The target is ATP synthase subunit delta from Bacteroidales.

Target sequence: MEVGVLSMRYAKAMIEYAQEKGVEDRLYNEFFTLSHSFRVQPGLREVLDNPVVSVKDKLALICTAADGNGESSREFVRFITLVLRNRREGYLQFISLMYLDLYRKLKHIGVGKLITAVPVDKETENRIRSAAAHILHAQMELDTVIDPSIEGGFIFDINDYRLDASIATQLKRVKQQFIDKNRRIV

Starting binder sequence: SREIEEFIEILKEIGLSEEDLKIVRENGKKAKNAEELLEILSKVKGMSEKSLIKIIAGYVAFVLKNQ

Modelled complex:
């Protein structure tokens, strides 16, 4: 069974269960934090992939990664226990990301992505997110990414629309314009 | 105002249609700043979600330029 298909089946079961228990919002926060932990702590995946580490120790690590020193929800613990019992902890990062996607669709949360060469301050991020939420009459999340390879400017994605105002793309356009002008001299 | 004119020029550069630009210019007369204009435009009937998304993208460009 493909990793993506299996991970989606777990995520769908999880959100259906969470909705029955009225805890889908809390589980969103737990999976959001867990997915962040996977990104910033490569050792998390390595420990989960290690067969010598006990199920009990894996569960404790995952709960710490999702909730810190706070108390994990009973529903989160139950579901992670199921994942570990079936030896699917290797898919947990994908399961987490798919839960976040399913939750956003369930709650009609729009997602914007802003790529810049340099950091954008929090106030500017909040202005952009708030403006998008307001004009679209929707809840909005804004994911900001720093990517120096765009050389300057920004790239903005929202729903199915992409605005590429990066320096890298502008340089490509200028090169093409120069080529076109040289051909006209002939 | 100068802010509104700058915002409208950005919308033109990113390819907002002339029909939508006309709507934006008309409502721009009622607004003191870009955020107030966005508020007014969010309530305009007949403006498509696709057009509103382009306007949001223009607002992003405007805010980052003036950061």
């Amino acid at each position: 069974m493909e990793v993506g298909v299996l991970s989606m089946r777990y995520a769908k079961a999880m959100i259906e269960y969470a909705q029955e228990k009225g805890v889908e919002d809390r589980l969103y926060n737990e999976f959001f934090t867990l997915s962040h932990s996977f990104r910033v702590q490569p050792g998390l995946r390595e420990v989960l992939d290690n067969p010598v580490v006990s199920v009990k120790d894996k569960l404790a690590l995952i709960c710490t990664a999702a909730d810190g020193n706070g108390e994990s929800s009973r529903e989160f613990v139950r579901f992670i226990t199921l994942v570990l019992r079936n030896r699917r902890e290797g898919y947990l990062q994908f399961i987490s990301l798919m839960y976040l996607d399913l939750y956003r669709k369930l709650k009609h949360i729009g997602v914007g992505k802003l790529i810049t060469a340099v950091p954008v301050d929090k106030e500017t991020e909040n202005r952009i997110r708030s403006a998008a939420a307001h004009i679209l009459h929707a809840q909005m999340e804004l994911d900001t990414v720093i990517d120096p390879s765009i050389e300057g400017g920004f790239i903005f994605d929202i729903n199915d629309y992409r605005l590429d105002a990066s320096i890298a793309t502008q340089l490509k356009r200028v090169k093409q314009q120069f080529i076109d002008k040289n051909r006209r001299i002939v | 105002s100068r802010e509104i004119e700058e915002f409208i020029e950005i919308l033109k550069e990113i390819g907002l249609s002339e029909e939508d630009l006309k709507i934006v210019r008309e409502n721009g007369k009622k607004a003191k700043n870009a955020e107030e204009l966005l508020e007014i435009l969010s309530k305009v009937k007949g403006m498509s979600e696709k057009s509103l998304i382009k306007i949001i993208a223009g607002y992003v460009a405007f805010v980052l330029k003036n950061q």

All structures and effects on binding described here are computed predictions, not laboratory measurements.

The first trial changes the binder's Glu35 to Arg and Ile56 to Arg. Glu35 forms a salt bridge with target Arg127, while Ile56, on helix 4, nestles among target Ala132, Ile135, Leu136, Phe156 and Ile158. Predicted binding is far weaker, and the variant cannot be placed reliably on the target. Arg35 probably repels Arg127, while Arg56 would push a charge into a greasy patch.

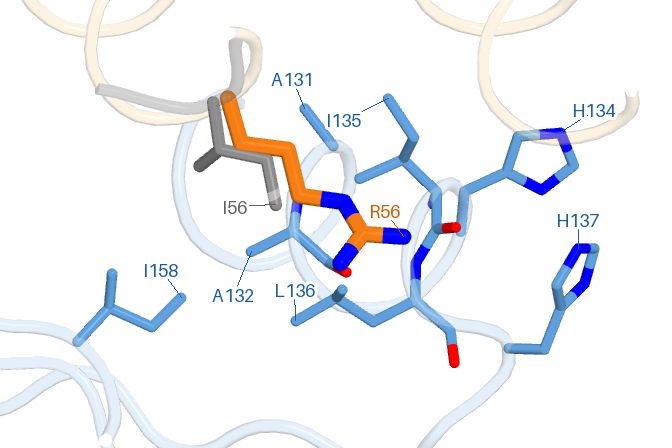
Ile56 to Arg, overlaid on the earlier pose, with the old side chain gray, the new one orange, and target residues including Ala132, Ile135 and Leu136 blue. Here and below, any dashes link polar atoms that lie close in one sampled model; only those that persist from model to model count as bonds in the text.

Again from the starting design, the next trial takes Ala61 to Gln and Leu64 to Phe. Both original residues touch target Phe154, and Leu64 also meets target Leu114 and Val120. The pair is predicted to be harmless but no better, and is not kept. Both new residues still reach Phe154, and Phe64 trades Val120 for target Thr116, suggesting some spare room here.

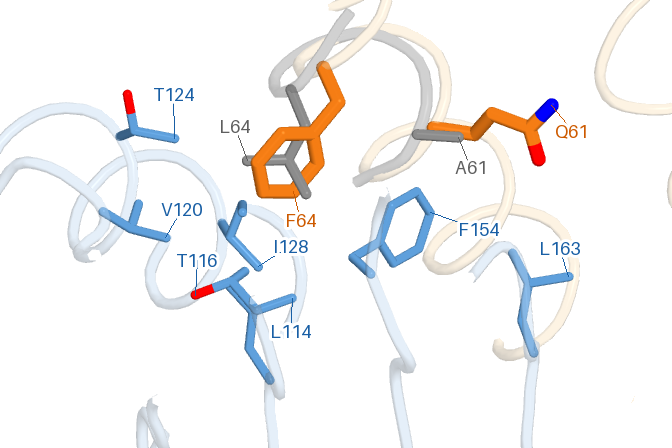
Leu64 to Phe and Ala61 to Gln, near target Leu114, Thr116, Val120 and Phe154.

Next come Glu35 to Gln, Glu39 to Asp and Leu52 to Glu. Glu35 pairs with target Arg127, Glu39 hydrogen-bonds to target His134, and Leu52 rests against target Ile135. The variant scores far below the starting design, with no dependable bound arrangement. Neutralizing a salt bridge, shortening a hydrogen-bonding side chain and putting an acid beside a hydrophobic residue could each contribute.

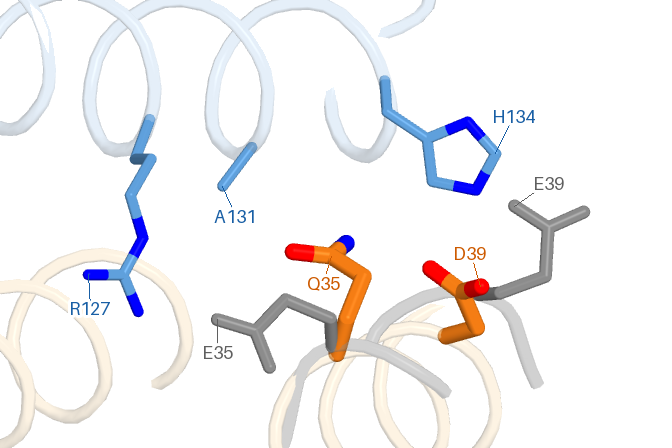
Glu39 to Asp and Glu35 to Gln, with target Arg127, Ala131 and His134.

Another trial pairs Ile14 to Val with Glu35 to Asp. Ile14, on helix 1, touches target Leu163, and Glu35, on helix 3, is the partner of target Arg127. The modelled interface improves, and this design becomes the current lead. Asp35 keeps the salt bridge, Val14 makes a backbone hydrogen bond to target Tyr161, and binder Glu49 gains a hydrogen bond to target Asn159. The shorter side chains may let the binder settle more comfortably.

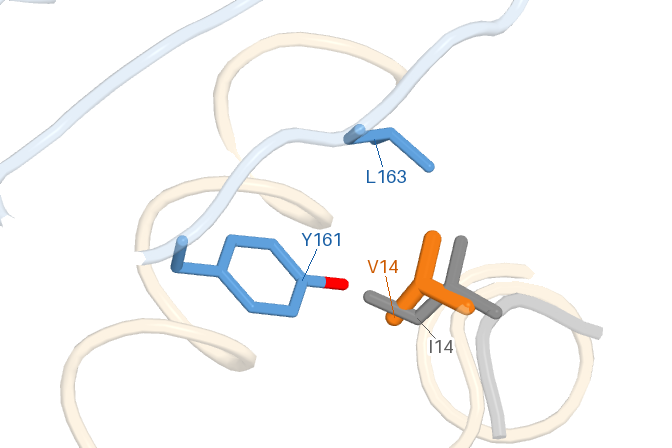
Ile14 to Val, beside target Tyr161 and Leu163.

On that background, Leu38 to Phe and Glu49 to Val alter residues that contact target Ile135 and Asn159, respectively. Predicted binding is much weaker. Phe38 reaches target Ala131 as well as Ile135, but Val49 has no lasting contact, and binder Ile53 also loses Asn159. The bulky ring may disturb the fit, or valine may suit position 49 poorly.

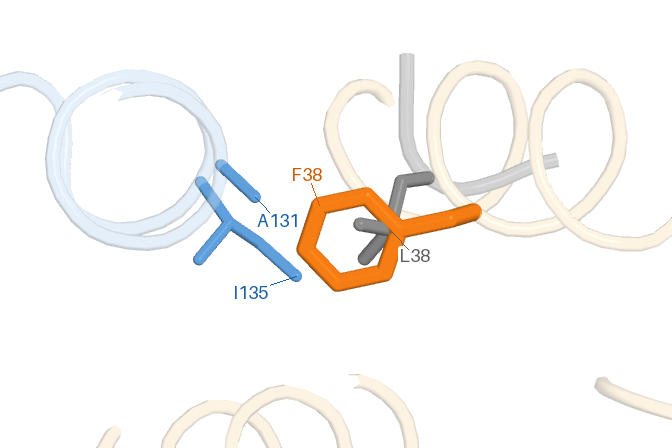
Leu38 to Phe, with target Ala131 and Ile135.

The following trial changes Asp35 to Pro and Ile56 to Gln, replacing the partner of target Arg127 and the residue lodged among target Ala132, Ile135, Leu136 and Phe156. The modelled interface deteriorates sharply. The salt bridge disappears, and Gln56 loses Phe156, though it hydrogen-bonds to the backbone of target Ile128 and Ala132. Those bonds probably fail to repay the cost of burying a polar group, and proline may also strain helix 3.

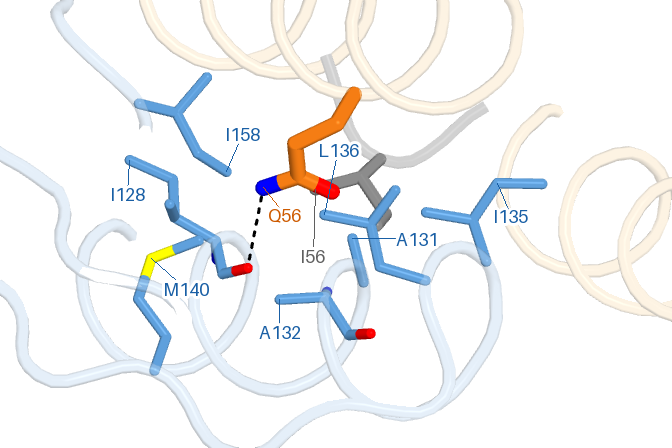
Ile56 to Gln, among target residues including Ile128, Ala132, Ile135 and Met140.

Val14 to Glu is then combined with Ser42 to His. Val14 has its backbone bond to target Tyr161, while Ser42 lies against target His134 and Ile135 and makes a backbone hydrogen bond to target His137. This scores far below the current lead. Glu14 touches target Leu163 instead, and His42 bonds to the backbone of His134 but leaves Ile135. An acid beside leucine and a ring in a serine-sized space are both plausible causes.

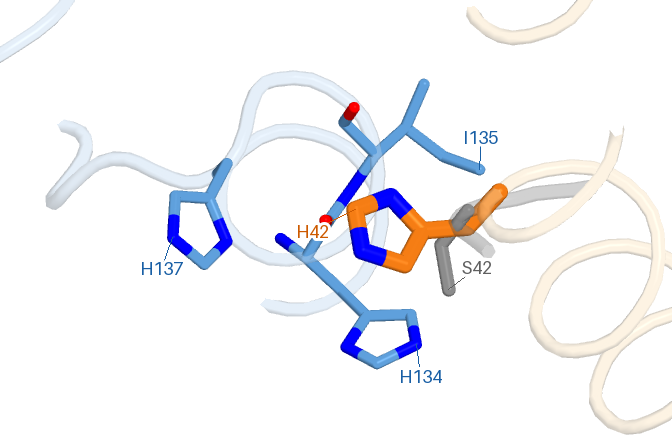
Ser42 to His, next to target His134, Ile135 and His137.

The next replacements are Glu49 to Lys, Ile53 to Phe and Lys65 to Ala. Glu49 bonds to target Asn159, Ile53 touches target Ile158, Asn159 and Tyr161, and Lys65 has no regular partner on the target. Predicted binding is stronger, and all three are carried forward. Phe53 keeps its predecessor's neighbors and adds target Leu136, which binder Leu52 now also reaches. Since Lys49 and Ala65 make no persistent contact, the larger hydrophobic surface is an appealing explanation, though the trial does not isolate it.

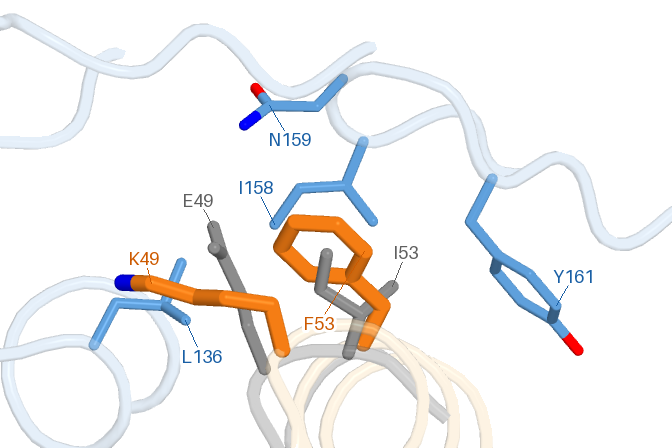
Ile53 to Phe and Glu49 to Lys, with target Leu136, Ile158, Asn159 and Tyr161.

A further trial takes Val14 to Ala, Ala57 to Lys and Tyr59 to Asn. In the current lead, Val14 meets target Leu163, Ala57 sits against target Tyr161 and Leu163, and Tyr59 covers target Ala131. The combination is predicted to be very harmful, and no trustworthy complex emerges. Lysine may be too long and too charged for the alanine's niche, while the other replacements remove nonpolar surface.

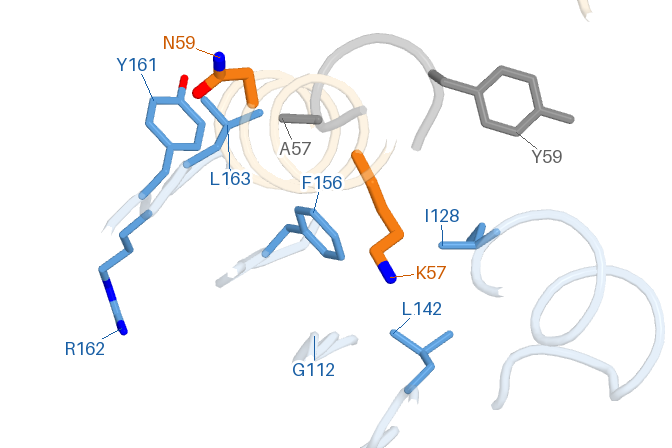
Ala57 to Lys and Tyr59 to Asn, overlaid on the earlier pose, near target Ile128, Phe156, Tyr161 and Leu163.

Glu39 to Met, Leu52 to Lys and Ala61 to Asn follow. Glu39 hydrogen-bonds to target His134, Leu52 touches target Ile135 and Leu136, and Ala61 faces target Phe154. The modelled interface deteriorates. Met39 stays beside His134 without the bond, Lys52 retains only Ile135, Asn61 still meets Phe154, and binder Ile56 loses target Ile158. The missing hydrogen bond or a polar amide against an aromatic ring could be responsible.

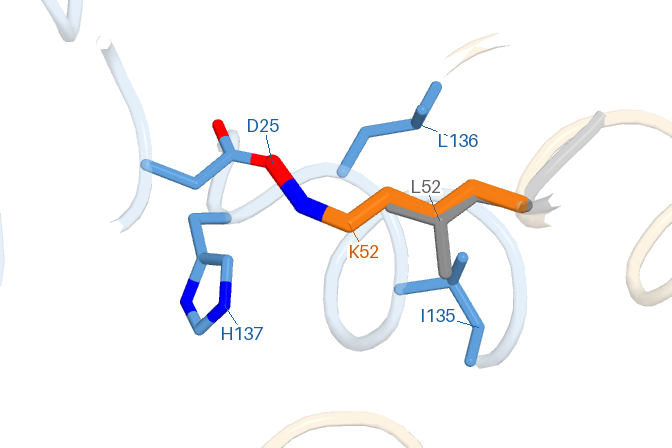
Leu52 to Lys, with the old binder overlaid on the new pose, near target Ile135, Leu136 and His137.

Then come Leu38 to Ile, Leu52 to Arg and Tyr59 to Ala. Both leucines contact target Ile135, Leu52 also reaches target Leu136, and Tyr59 leans on target Ala131. Predicted binding is far weaker. Ile38 and Arg52 keep Ile135, the arginine also bonding to its backbone, but Ala59 is out of contact and binder Glu39 and Ser42 lose their hydrogen bonds to target His134. Removing the tyrosine ring may loosen this side of the interface.

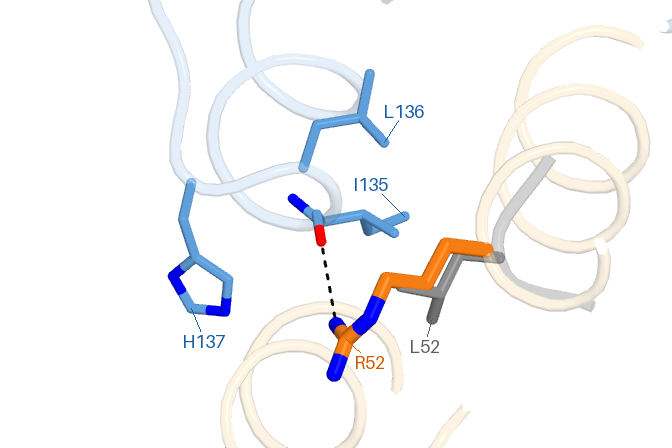
Leu52 to Arg, beside target Ile135, Leu136 and His137.

Toward the binder's C-terminus, a trial changes Val60 to Thr, Leu64 to Ala and Gln67 to Leu. Val60 fits against target Ile128, Phe154 and Phe156, Leu64 touches target Val120 and Phe154, and Gln67 only grazes target Val120 and Thr124. The result scores far below the current lead. The binder shifts, leaving Thr60 with just Ile128, Ala64 with Phe154, and Leu67 against Thr124. Thinner hydrophobic cover around the target's phenylalanines is the likely reason.

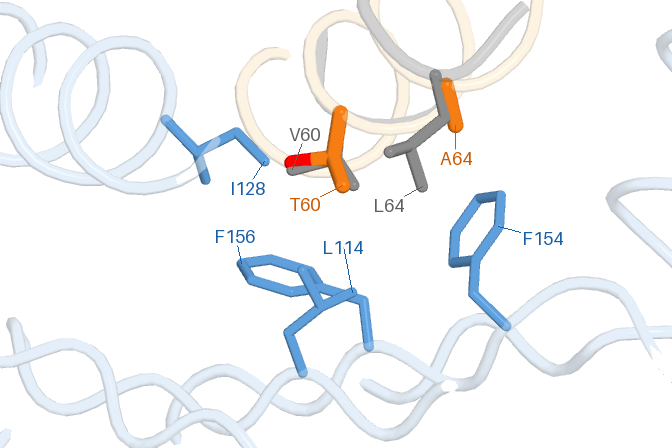
Val60 to Thr and Leu64 to Ala, with the old binder overlaid on the new pose, near target Leu114, Ile128, Phe154 and Phe156.

Ala61 to Ile and Leu64 to Ile revisit two neighbors of target Phe154, of which Leu64 also meets target Val120. Together they are predicted to be harmful. Both isoleucines touch Phe154, and Ile64 swaps Val120 for target Leu114 and Ile128, while binder Ile56 loses target Ile158. Shape seems to matter as well as greasiness, since isoleucine branches near the backbone and may change how the helix sits.

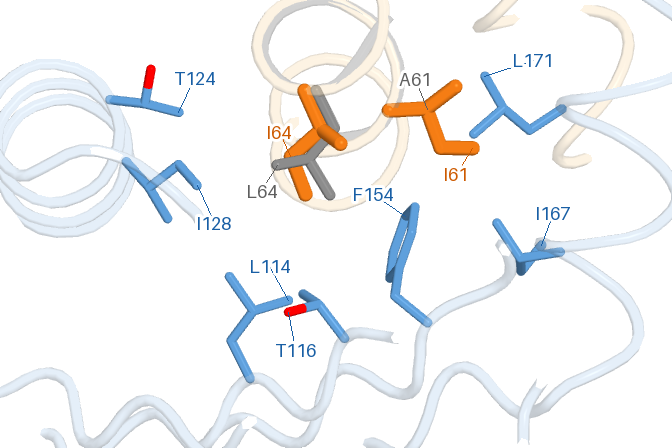
Leu64 to Ile and Ala61 to Ile, with the old binder overlaid on the new pose, near target Leu114, Ile128 and Phe154.

The next trial combines Leu38 to His, Ile56 to Val and Ala57 to Leu. Leu38 touches target Ile135, Ile56 fills the patch that includes target Ile158, and Ala57 adjoins target Tyr161 and Leu163. Predicted binding is weaker. His38 adds target Ala131 and Leu57 adds target Phe156, but Val56 falls short of Ile158, and binder Glu39 lets go of target His134. Redistributing bulk may unseat the helices despite the new contacts.

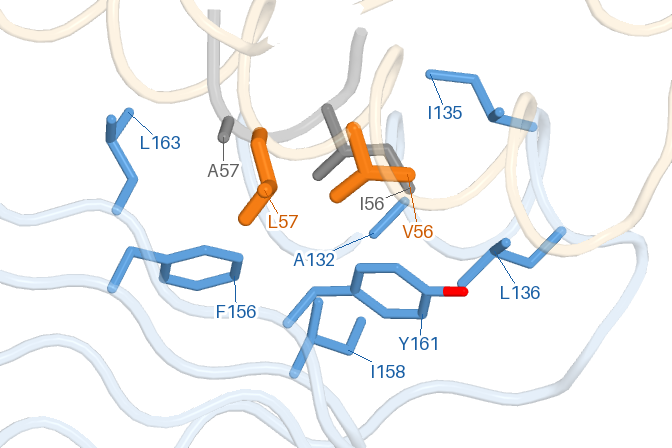
Ile56 to Val and Ala57 to Leu, among target residues including Phe156, Ile158, Tyr161 and Leu163.

Phe53 to Val is tried alongside Ala61 to Glu. Phe53 spans target Leu136, Ile158, Asn159 and Tyr161, and Ala61 lies against target Phe154. The modelled interface deteriorates severely. Val53 holds only Ile158 and Tyr161, and Glu61 remains next to Phe154. Losing the ring probably leaves a gap, and a negative charge is likely a poor neighbor for phenylalanine.

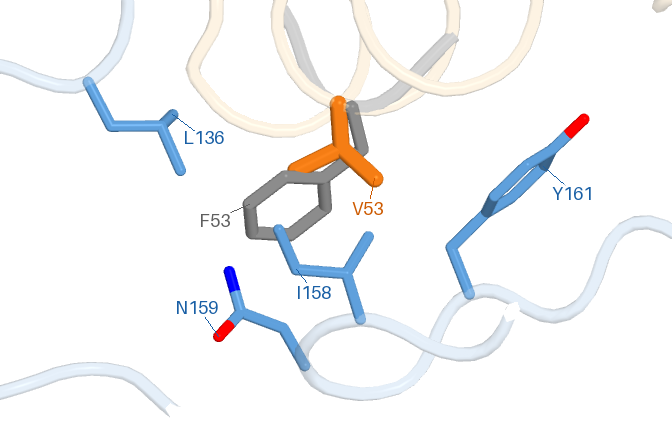
Phe53 to Val, with target Leu136, Ile158, Asn159 and Tyr161.

Another trial changes Asn27 to Glu and Leu52 to Lys. Asn27, on helix 2, has no stable contact with the target, while Leu52 touches target Ile135 and Leu136. The variant scores above the current lead and takes its place. Glu27 stays out of contact, and Lys52 keeps both neighbors, presumably through its hydrocarbon stem. The contacts do not explain the gain, but it suggests that the earlier setback with Lys52 owed something to the accompanying replacements.

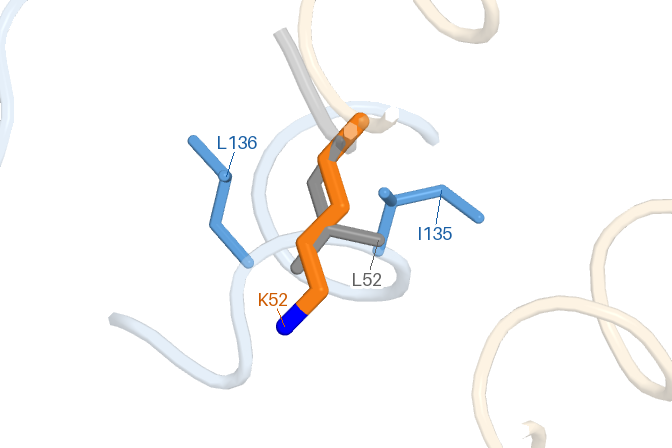
Leu52 to Lys, beside target Ile135 and Leu136.

From this design come Leu38 to Gln and Tyr59 to Ile. Leu38 rests on target Ile135, and Tyr59 now lies against target Ala131 and Arg127, hydrogen-bonding to the latter. The pair is predicted to be harmful. Gln38 only brushes Ala131 and Ile135, while Ile59 touches both but loses Arg127. Position 38 probably prefers a nonpolar side chain, and isoleucine cannot supply the tyrosine's hydroxyl.

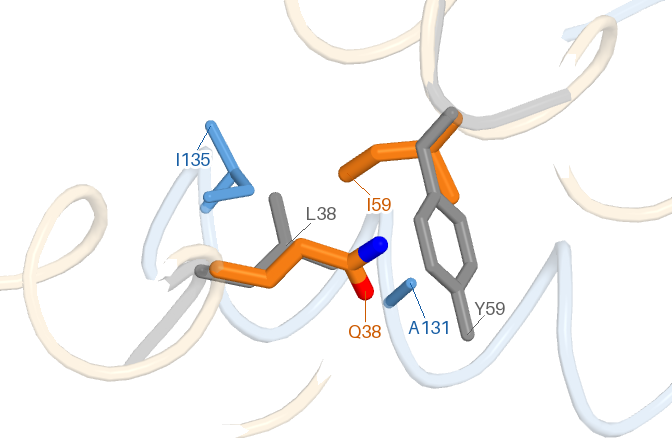
Tyr59 to Ile and Leu38 to Gln, with the old binder overlaid on the new pose, near target Ala131 and Ile135.

Glu39 to Ala, Lys49 to Arg and Leu64 to Phe are tried together. Glu39 bonds to target His134, Lys49 now touches target Tyr161, and Leu64 meets target Val120 and Phe154. Predicted binding is weaker. Ala39 loses contact and Arg49 merely skims target Leu136, although Phe64 adds target Leu114 and Thr116. Because Phe64 was tolerated in an earlier pairing, the losses at His134 and Tyr161 are the likelier causes.

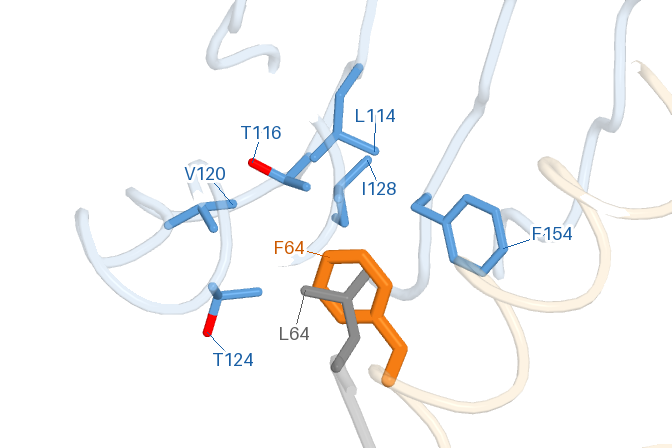
Leu64 to Phe, among target residues including Leu114, Thr116, Val120 and Phe154.

The best design overall carries Ile14 to Val, Asn27 to Glu, Glu35 to Asp, Glu49 to Lys, Leu52 to Lys, Ile53 to Phe and Lys65 to Ala. It scores far above the starting design, and its interface is predicted with confidence.

Final binder sequence: SREIEEFIEILKEVGLSEEDLKIVREEGKKAKNADELLEILSKVKGMSKKSKFKIIAGYVAFVLANQ

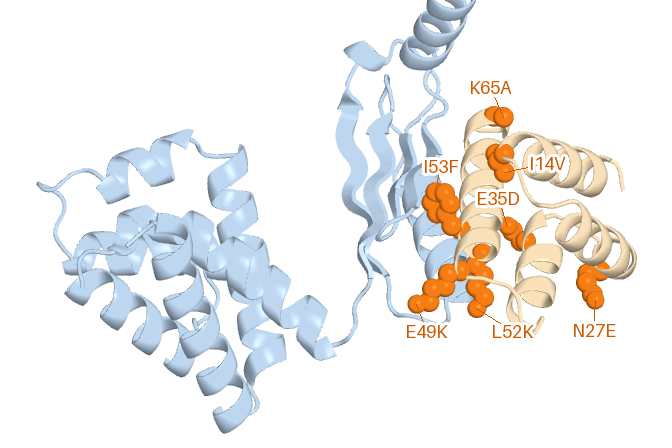
The whole final complex, with the target pale blue, the binder pale orange, and side chains that differ from the start as orange spheres.

Every trial combines replacements, so lessons about single positions are inferences. Above all, the predictions favor a well-fitted hydrophobic face on binder helix 4. That means Ile56 in the patch around target Ile135, Leu136 and Phe156, Val60 against target Ile128, Phe154 and Phe156, and an aromatic ring at position 53 beside target Tyr161. Small alanines suit positions 57 and 61, and leucine suits 64, although Gln61 with Phe64 is tolerated. Valine serves at position 14 near target Leu163, and lysine is accommodated at 49 and 52.

Around that face, the predictions favor an acid at binder position 35 and tyrosine at 59 for target Arg127, glutamate at 39 for target His134, leucine at 38 for target Ile135, and a compact serine at 42. They disfavor designs that put charged or polar groups at 56, 57 or 60, strip the rings from 53 or 59, or give up the polar links to Arg127 and His134, even when new contacts appear elsewhere.